Binder edits against a crAss001_48 related protein

The target is a crAss001_48 related protein from Limosilactobacillus.

Target sequence: MPIHETLNKFITGIKSGKYQLVASEFSDSQGSLEFNFTVDVLSRADLLERLKKEYQDLTNWCDRLVDFVLTSEFGRLSPEERDVLFNQYDAMSVYQKILRKRIEMTRKRLNEE

Starting binder sequence: RRRRRRRRNRNGRRETLSFRAEGEARARLLDRWREFRAANGPDSSDAAAVLEFLEVIAEVLAQ

In silico complex, binder last:
């Protein structure tokens, strides 16, 4: 695997929570700069717990947006402003559905081993 | 006991990425690394800061 593909895989893994950064080491010696990055590869059980937390946080955020939509302050917004908030809620709902699927898939794989 | 969660798949699932740069790649990364270190400190263990620098490394390698 080319080095830049490996590097991007590492970056993506850390961003997604599959990898947890443990150590980063930098050294510069005559004509050579060296970096060493060490990660833990999170277990499927660890991933499941992280996904559950993310789902819970997103659900709380969705609930807060619904609470605001039910206020008179929302009703005083322009039609354009209300439309943007509905679009935001729709995007959050799609994300929520995806997280739910990822949780179910991860749980199923844990049961298989 | 004081340490090690002893449990878990963490023991057998540690991976390391080593990257070495020489010549022109080193020269370009040194400038960016000095900027990163000035902004974040010499021994950053912050995952967000390290991610940012990993993206810089990826950028330099892409050309």
């Amino acid at each position: 695997m080319p080095i830049h593909e490996t590097l991007n895989k590492f970056i993506t893994g850390i961003k997604s929570g599959k990898y947890q950064l443990v150590a980063s080491e930098f050294s510069d010696s005559q004509g050579s700069l060296e970096f060493n990055f060490t990660v833990d590869v999170l277990s499927r059980a660890d991933l499941l717990e992280r996904l559950k937390k993310e789902y819970q946080d997103l659900t709380n955020w969705c609930d807060r947006l619904v609470d605001f939509v039910l206020t008179s302050e929302f009703g005083r917004l322009s039609p354009e402003e209300r439309d943007v908030l509905f679009n935001q809620y729709d995007a959050m709902s799609v994300y929520q559905k995806i997280l739910r699927k990822r949780i179910e898939m991860t749980r199923k794989r844990l049961n298989e081993e | 006991r004081r340490r090690r969660r002893r449990r878990r798949n963490r023991n057998g699932r540690r991976e390391t990425l080593s990257f070495r740069a020489e010549g022109e790649a080193r020269a370009r990364l040194l400038d960016r690394w000095r900027e990163f270190r000035a902004a974040n400190g010499p021994d950053s263990s912050d995952a967000a800061a390290v991610l940012e620098f990993l993206e810089v490394i990826a950028e330099v390698l892409a050309q």

All structures and binding effects described here are predicted by computation, not measured.

Problem: The starting design is the first reference. Binder Thr16 hydrogen-bonds to target Thr38, while binder Ala58 grazes target Leu7, Asn8 and Ile11. Does asparagine in place of Thr16, with threonine in place of Ala58, confer improved recognition of the target?

Solution: No; predicted recognition is essentially unaffected, and the reference stays. Asn16 keeps the hydrogen bond and Thr58 remains peripheral, so the edits probably change little that matters.

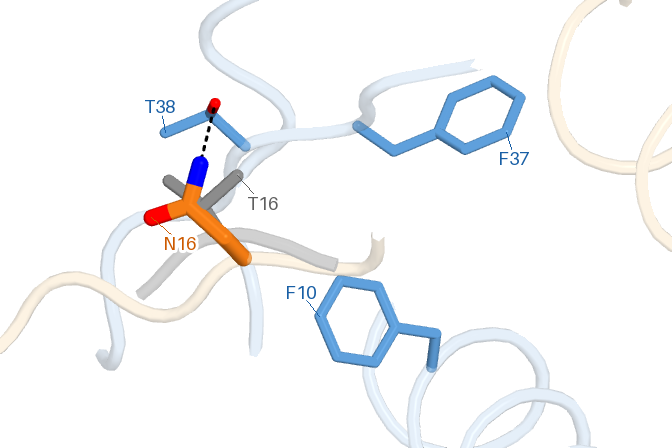
Asparagine (orange) in place of binder Thr16 (gray), with target Phe10, Phe37 and Thr38 (blue). Dashes in these pictures mark polar contacts in a single prediction; some don't hold up in repeat predictions, and the text doesn't count them.

Problem: Binder loop residue Arg13 contacts target Val41, and binder strand residue Leu17 rests against target Leu7 and Phe10. How would methionine in place of Arg13 and serine in place of Leu17 change engagement with the target?

Solution: They weaken predicted engagement and are dropped. Both positions keep their backbone hydrogen bonds, but Ser17 touches target Phe10 and Phe37 without reaching Leu7. A small polar side chain may cover this hydrophobic patch poorly, though neither edit is isolated.

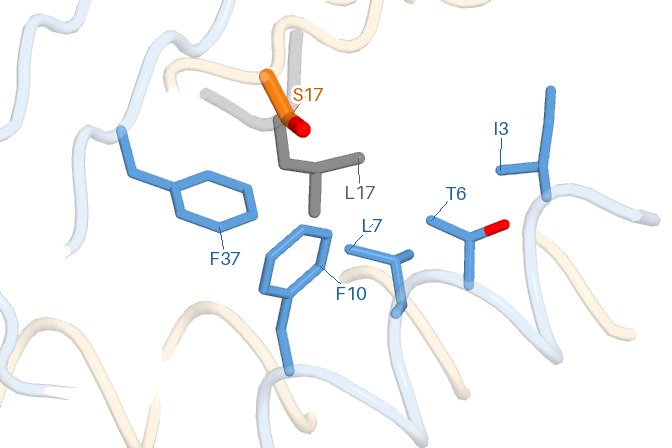
Serine in place of binder Leu17, with target Leu7, Phe10 and Phe37.

Problem: Leu54, in the binder's second helix, contacts target Ile11 and Phe37. Binder Thr16 hydrogen-bonds to target Thr38. Does isoleucine in place of Leu54, with valine in place of Thr16, make the binder stickier?

Solution: No, it is modelled as about equally sticky, and neither edit is kept. Ile54 has the same partners, and Val16 replaces the hydrogen bond with packing, suggesting that the bond is dispensable.

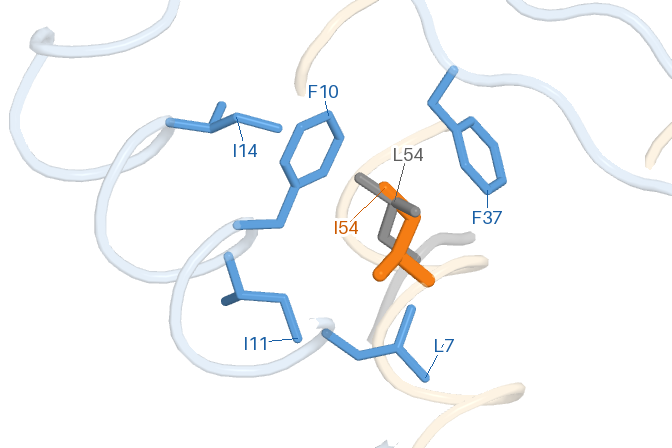
Isoleucine in place of binder Leu54, with target Ile11 and Phe37.

Problem: Binder Thr16 bonds to target Thr38, and binder loop residue Glu22 touches target Ser32. Predict the outcome of isoleucine in place of Thr16 and valine in place of Glu22 on complex formation.

Solution: They are predicted to leave complex formation roughly unaffected, so the reference stands. Each new side chain lies against the same partner, and neither site seems to require polarity.

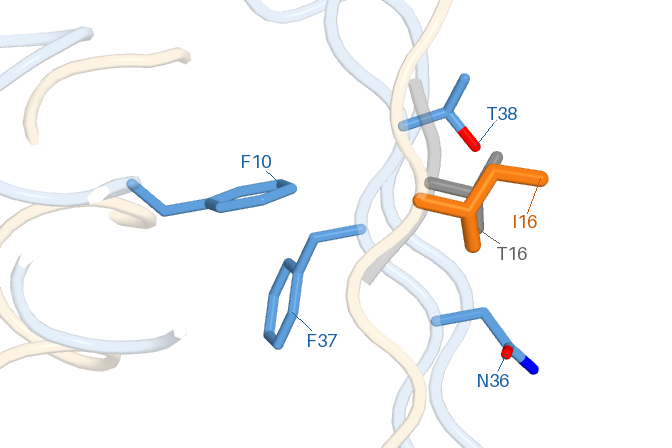
Isoleucine in place of binder Thr16, with target Asn36, Phe37 and Thr38.

Problem: Binder strand residue Phe19 contacts target Ile3 and Phe35 and pairs with the latter's backbone. Identify the impact of valine in place of Phe19 on binding strength.

Solution: Predicted binding strength increases, and this becomes the reference. Val19 retains only the backbone bond, while binder Leu29 and Leu30 now reach target Leu33 and Phe26, respectively. Valine suits strands, and its smaller size may let the binder's first helix settle closer.

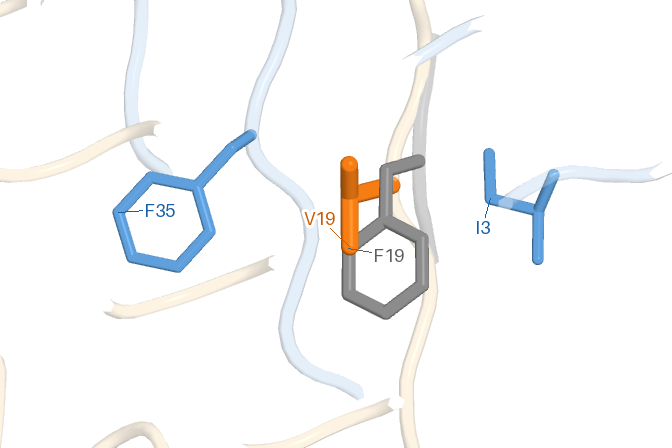
Valine in place of binder Phe19, with target Ile3 and Phe35.

Problem: Binder strand residue Glu15 forms a salt bridge with target Lys9 and touches target Phe10 and Val41. Does leucine in place of Glu15 confer improved recognition?

Solution: No; computed recognition is about the same, and Glu15 stays. Leucine loses the salt bridge but adds packing against target Tyr19, plausibly an even trade.

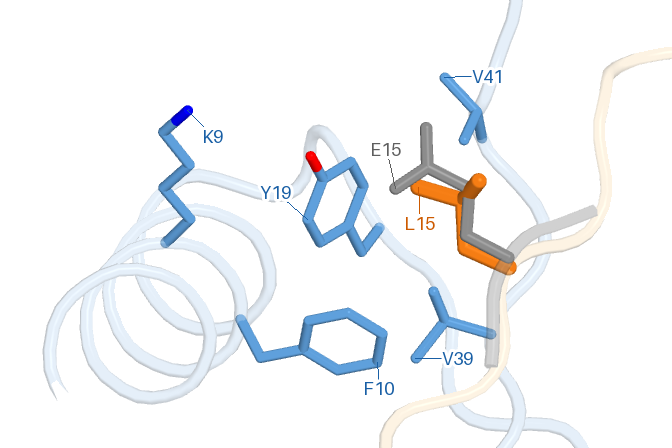
Leucine in place of binder Glu15, with target Lys9, Phe10, Tyr19 and Val41.

Problem: Binder Glu15 meets target Lys9, Phe10 and Val41, while binder Leu54 meets target Ile11 and Phe37. How would histidine in place of Glu15 and tyrosine in place of Leu54 change engagement?

Solution: They greatly weaken predicted engagement and are discarded. His15 keeps only its backbone bond to target Val39. Tyr54 additionally reaches target Leu21 and Ser24, but binder Leu51 loses target Ile11 and Lys15. The bulky ring may displace the helix, although either edit could be responsible.

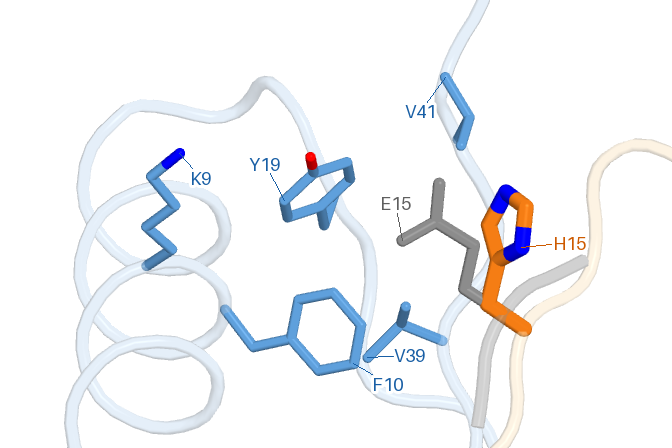
Histidine in place of binder Glu15, with target Lys9, Phe10, Val39 and Val41.

Problem: Arg2, in the binder's first strand, has no lasting target contact. Does methionine in place of Arg2 make the binder stickier?

Solution: No, it is predicted to be about equally sticky, and Arg2 stays. Met2 reaches target Ile3, but a contact so near the chain's end may contribute little.

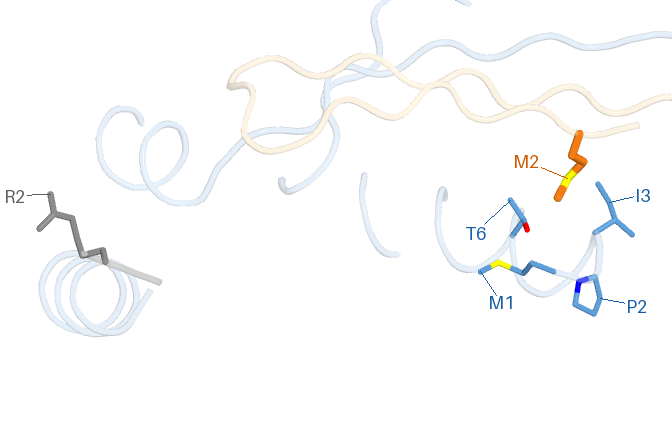
Methionine in place of binder Arg2, with target Ile3 and Thr6 and the old binder overlaid on the new pose.

Problem: Binder Leu17 contacts target Thr6, Leu7, Phe10 and Phe37, and binder Val19 pairs with the backbone of target Phe35. Predict the outcome of methionine in place of Leu17 and asparagine in place of Val19 on complex formation.

Solution: Complex formation is predicted to be strongly disfavoured, and the reference stands. The variant cannot be placed reliably on the target, so contacts offer no explanation. Asparagine's low preference for strands might contribute.

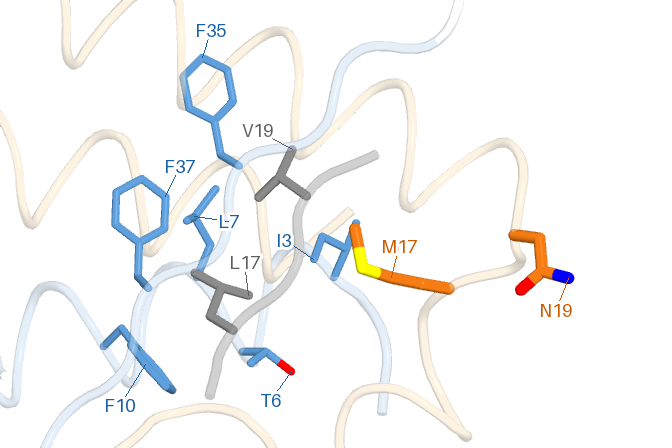
Methionine in place of binder Leu17 and asparagine in place of Val19, overlaid on the earlier pose with target Phe10, Phe35 and Phe37.

Problem: Binder strand residue Ser18 hydrogen-bonds to target Asn36. Identify the impact of methionine in place of Ser18 on binding strength.

Solution: Computed binding strength is essentially unaffected, and Ser18 stays. Methionine lies across target Glu34 and Asn36, perhaps compensating for the lost bond.

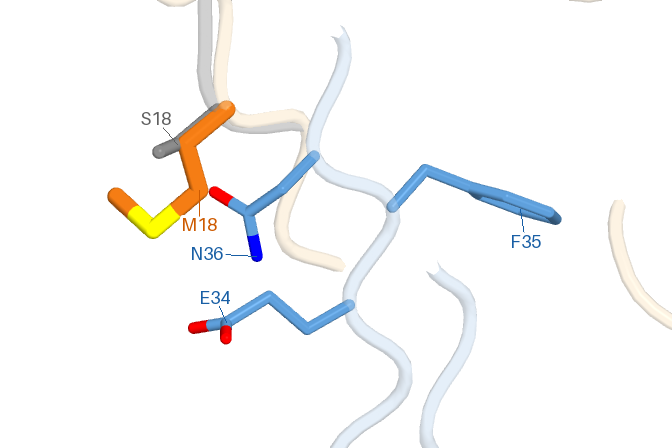
Methionine in place of binder Ser18, with target Glu34 and Asn36.

Problem: Binder Arg4, in the first strand, has no persistent target partner, and binder loop residue Ser45 brushes target Leu21. Does valine in place of Arg4, with threonine in place of Ser45, confer improved recognition?

Solution: Yes, predicted recognition improves, and both edits enter the reference. Val4 covers target Ile3, Thr6 and Leu7, while Thr45 meets target Leu21, Val22 and Ala23. Added nonpolar packing at either site, or both, probably helps.

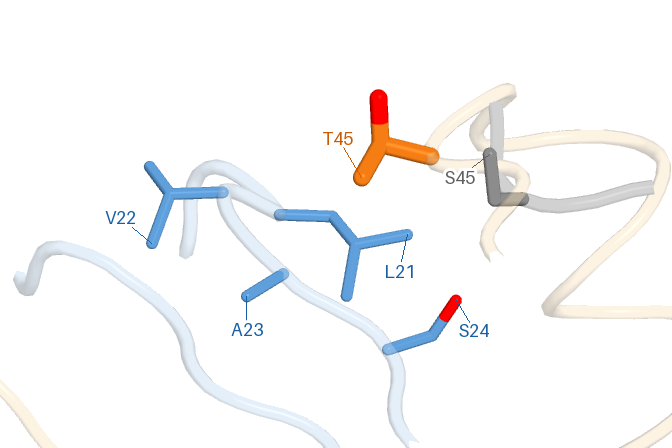
Threonine in place of binder Ser45, with target Leu21, Val22 and Ala23.

Problem: Binder Arg8 grazes target Val41, and Phe53, in the binder's second helix, rests on target Phe35. How would tyrosine in place of Arg8 and tyrosine in place of Phe53 change engagement?

Solution: They weaken modelled engagement and are dropped. Tyr8 finds no stable partner, and Tyr53 still meets target Phe35. The binder's first strand loses packing against target Thr6 and Leu7. That loss, or a hydroxyl in nonpolar surroundings at position 53, could explain the decline.

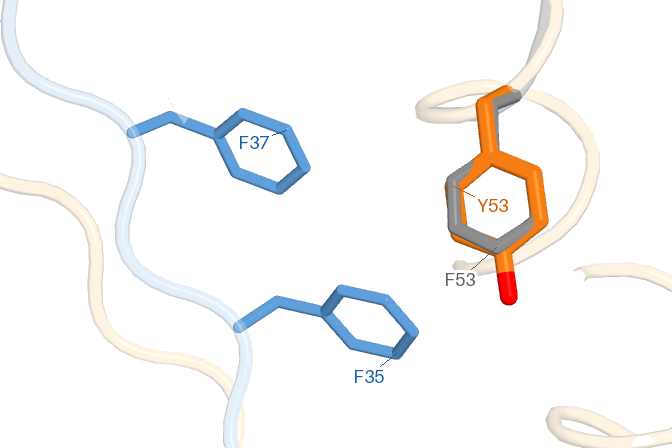
Tyrosine in place of binder Phe53, with target Phe35 and Phe37.

Problem: Binder Leu17 contacts target Phe10 and Phe37, and the backbone of binder Ser44 hydrogen-bonds to target Ser24. Does isoleucine in place of Leu17, with arginine in place of Ser44, make the binder stickier?

Solution: No, it is expected to be about equally sticky, and neither edit is kept. Ile17 adds target Leu7, while Arg44 loses the bond. The effects may cancel, or both may be small.

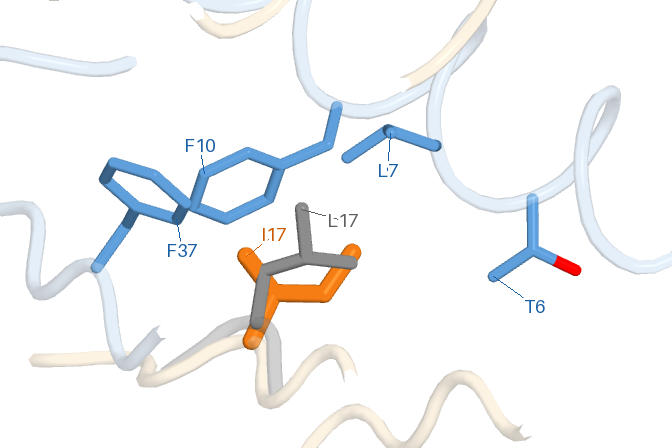
Isoleucine in place of binder Leu17, with target Leu7, Phe10 and Phe37.

Problem: In the binder's loops, Glu22 touches target Ser32 and Asp43 skims target Ser24. Predict the outcome of leucine in place of Glu22 and glutamine in place of Asp43 on complex formation.

Solution: Complex formation is predicted to be disfavoured, so the reference stands. Local contacts persist and do not explain this, although binder Val4 loses target Ile3 and Leu7 elsewhere.

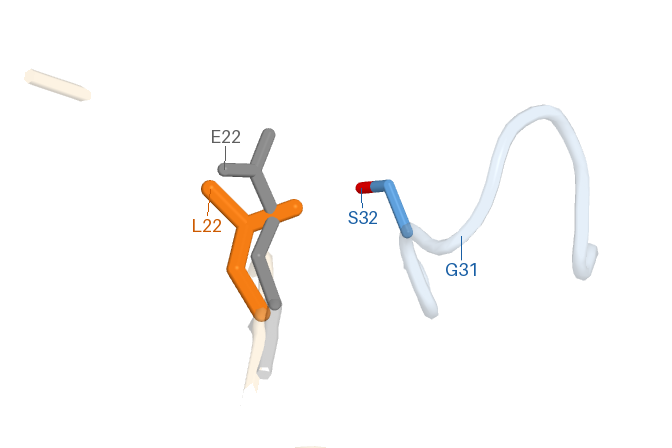
Leucine in place of binder Glu22, with target Gly31 and Ser32.

Problem: Arg6, in the binder's first strand, touches target Thr6, hydrogen-bonds to target Tyr19 and sits near positively charged target Lys9. Binder Ser44 bonds to target Ser24. Identify the impact of leucine in place of Arg6 and threonine in place of Ser44 on binding strength.

Solution: Predicted binding strength increases, and both edits join the reference. Leu6 lies against target Lys9 and Phe10, while Thr44 preserves the backbone bond. Exchanging charge repulsion for hydrophobic contact is a plausible reason, though the edits are not tested separately.

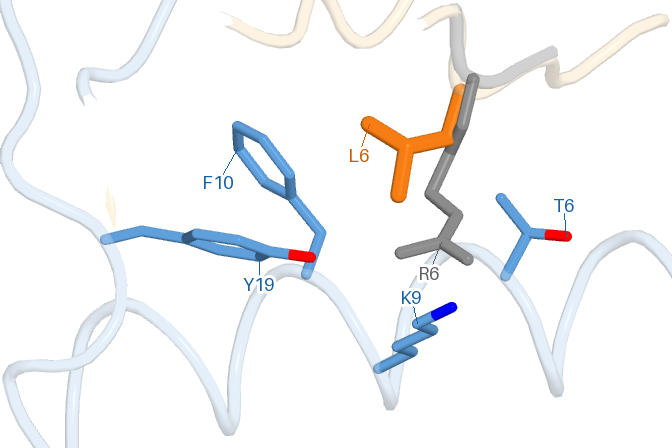
Leucine in place of binder Arg6, with target Thr6, Lys9, Phe10 and Tyr19.

Problem: Arg26, in the binder's first helix, forms a salt bridge with target Asp28 and lies along target Gly31, Ser32 and Leu33. Binder Phe53 contacts target Phe35. Does asparagine in place of Arg26, with tyrosine in place of Phe53, confer improved recognition?

Solution: No, predicted recognition worsens sharply, and both are discarded. Asn26 touches target Leu33 and bonds to the backbone of target Gly31, but the salt bridge disappears. That loss may be costly, though Tyr53, which keeps its partner, could also contribute.

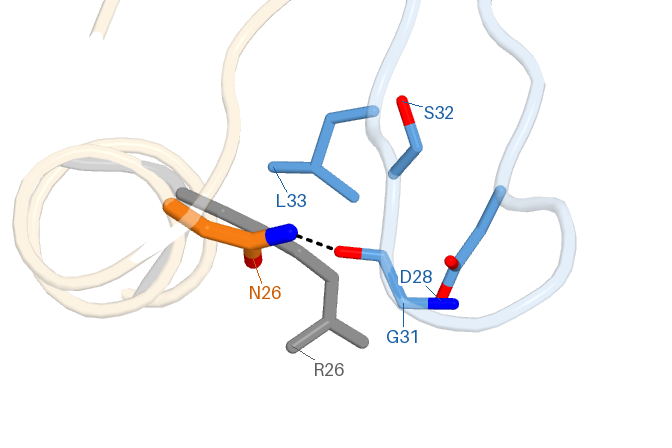
Asparagine in place of binder Arg26, with target Asp28, Gly31 and Leu33.

Problem: Binder Phe53 sits against target Phe35. How would asparagine in place of Phe53 change engagement?

Solution: It greatly weakens predicted engagement, so Phe53 stays. Asn53 scarcely reaches target Phe35 and Phe37. This single edit suggests that the aromatic patch needs a large nonpolar partner.

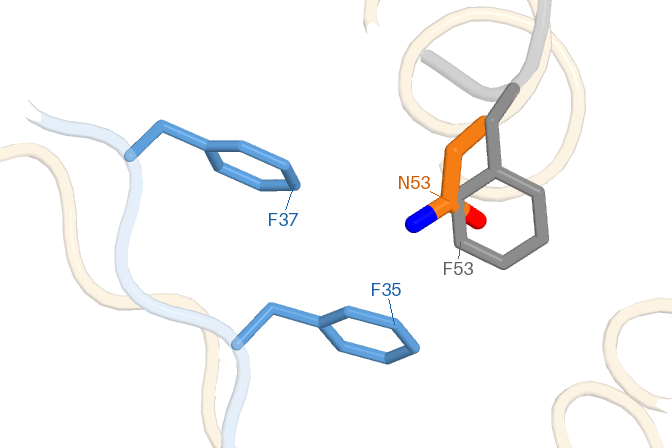
Asparagine in place of binder Phe53, with target Phe35 and Phe37.

Problem: Binder Val4 covers target Ile3, Thr6 and Leu7, and binder Thr44 bonds to target Ser24. Does glycine in place of Val4, with serine in place of Thr44, make the binder stickier?

Solution: No, it is predicted to be less sticky, and the reference stands. Ser44 keeps the backbone bond, but Gly4 only brushes target Ile3. Lost packing and a floppier strand are plausible causes, without excluding an effect at position 44.

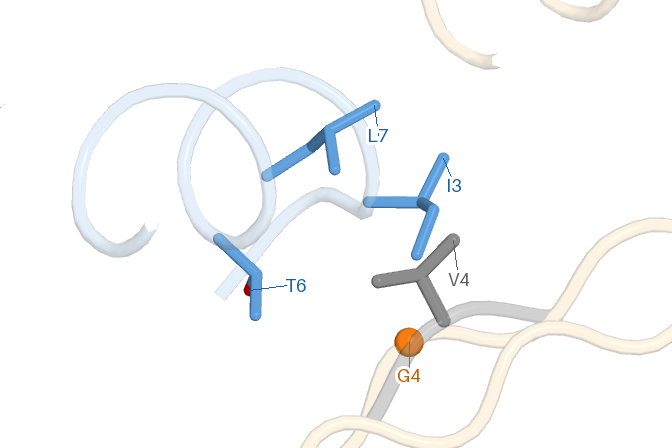
Glycine in place of binder Val4, with target Ile3, Thr6 and Leu7.

Problem: Binder Leu6 contacts target Lys9 and Phe10, and binder helix residue Leu29 contacts target Leu33 and Phe35. Predict the outcome of phenylalanine in place of Leu6 and valine in place of Leu29 on complex formation.

Solution: Complex formation is predicted to be strongly disfavoured, and neither edit is kept. Phe6 shifts onto target Ile3, Thr6 and Leu7, and binder Val4 loses the latter two. Val29 no longer reaches target Leu33. Crowding at one site and underfilling at the other may both matter.

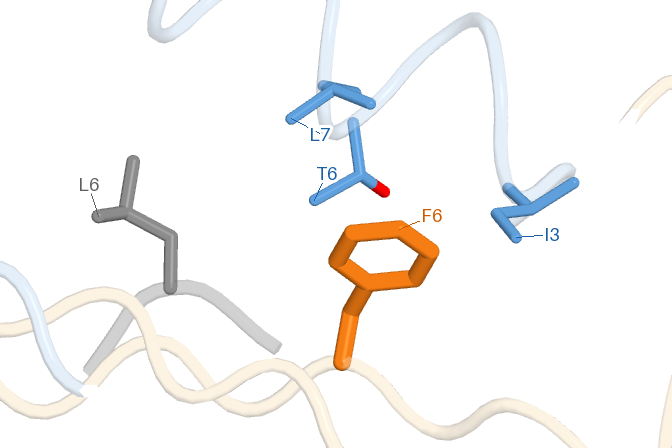
Phenylalanine in place of binder Leu6, with target Ile3, Thr6 and Leu7 and the old binder overlaid on the new pose.

The best design has valine in place of Arg4, leucine in place of Arg6, valine in place of Phe19, threonine in place of Ser44 and threonine in place of Ser45. Its predicted binding is far better than the starting design's, and its interface is modelled with confidence.

Final binder sequence: RRRVRLRRNRNGRRETLSVRAEGEARARLLDRWREFRAANGPDTTDAAAVLEFLEVIAEVLAQ

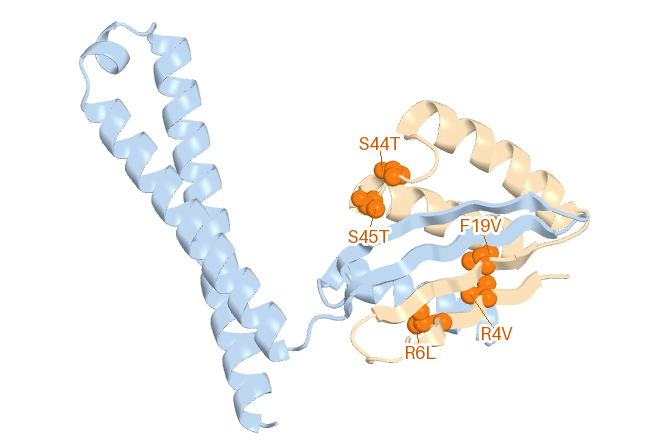
The final complex, with the target pale blue, the binder pale orange and side chains that differ from the start as orange spheres.

The predictions favour a binder strand whose backbone pairs with the target from Leu33 to Val41, carrying leucine or isoleucine at binder position 17 and compact valine at 19. Around it, they favour hydrophobic coverage: binder Val4 and Leu6 on the target's first helix, binder Leu29, Leu30 and Trp33 over target Phe26, Leu33 and Phe35, and binder Phe53, Leu54 and Ile57 over target Phe35 and Phe37. Binder Arg26 supplies a positive partner for target Asp28, and binder Thr45 adds loop packing. Binder positions 16 and 18 appear tolerant.

The clearest thing to avoid is a small polar residue at binder position 53. Paired edits also caution, less conclusively, against small polar residues at 17 or 19, bulky rings at 6 or 54, tyrosine at 53, and shortening the side chains of Val4, Arg26 or Leu29.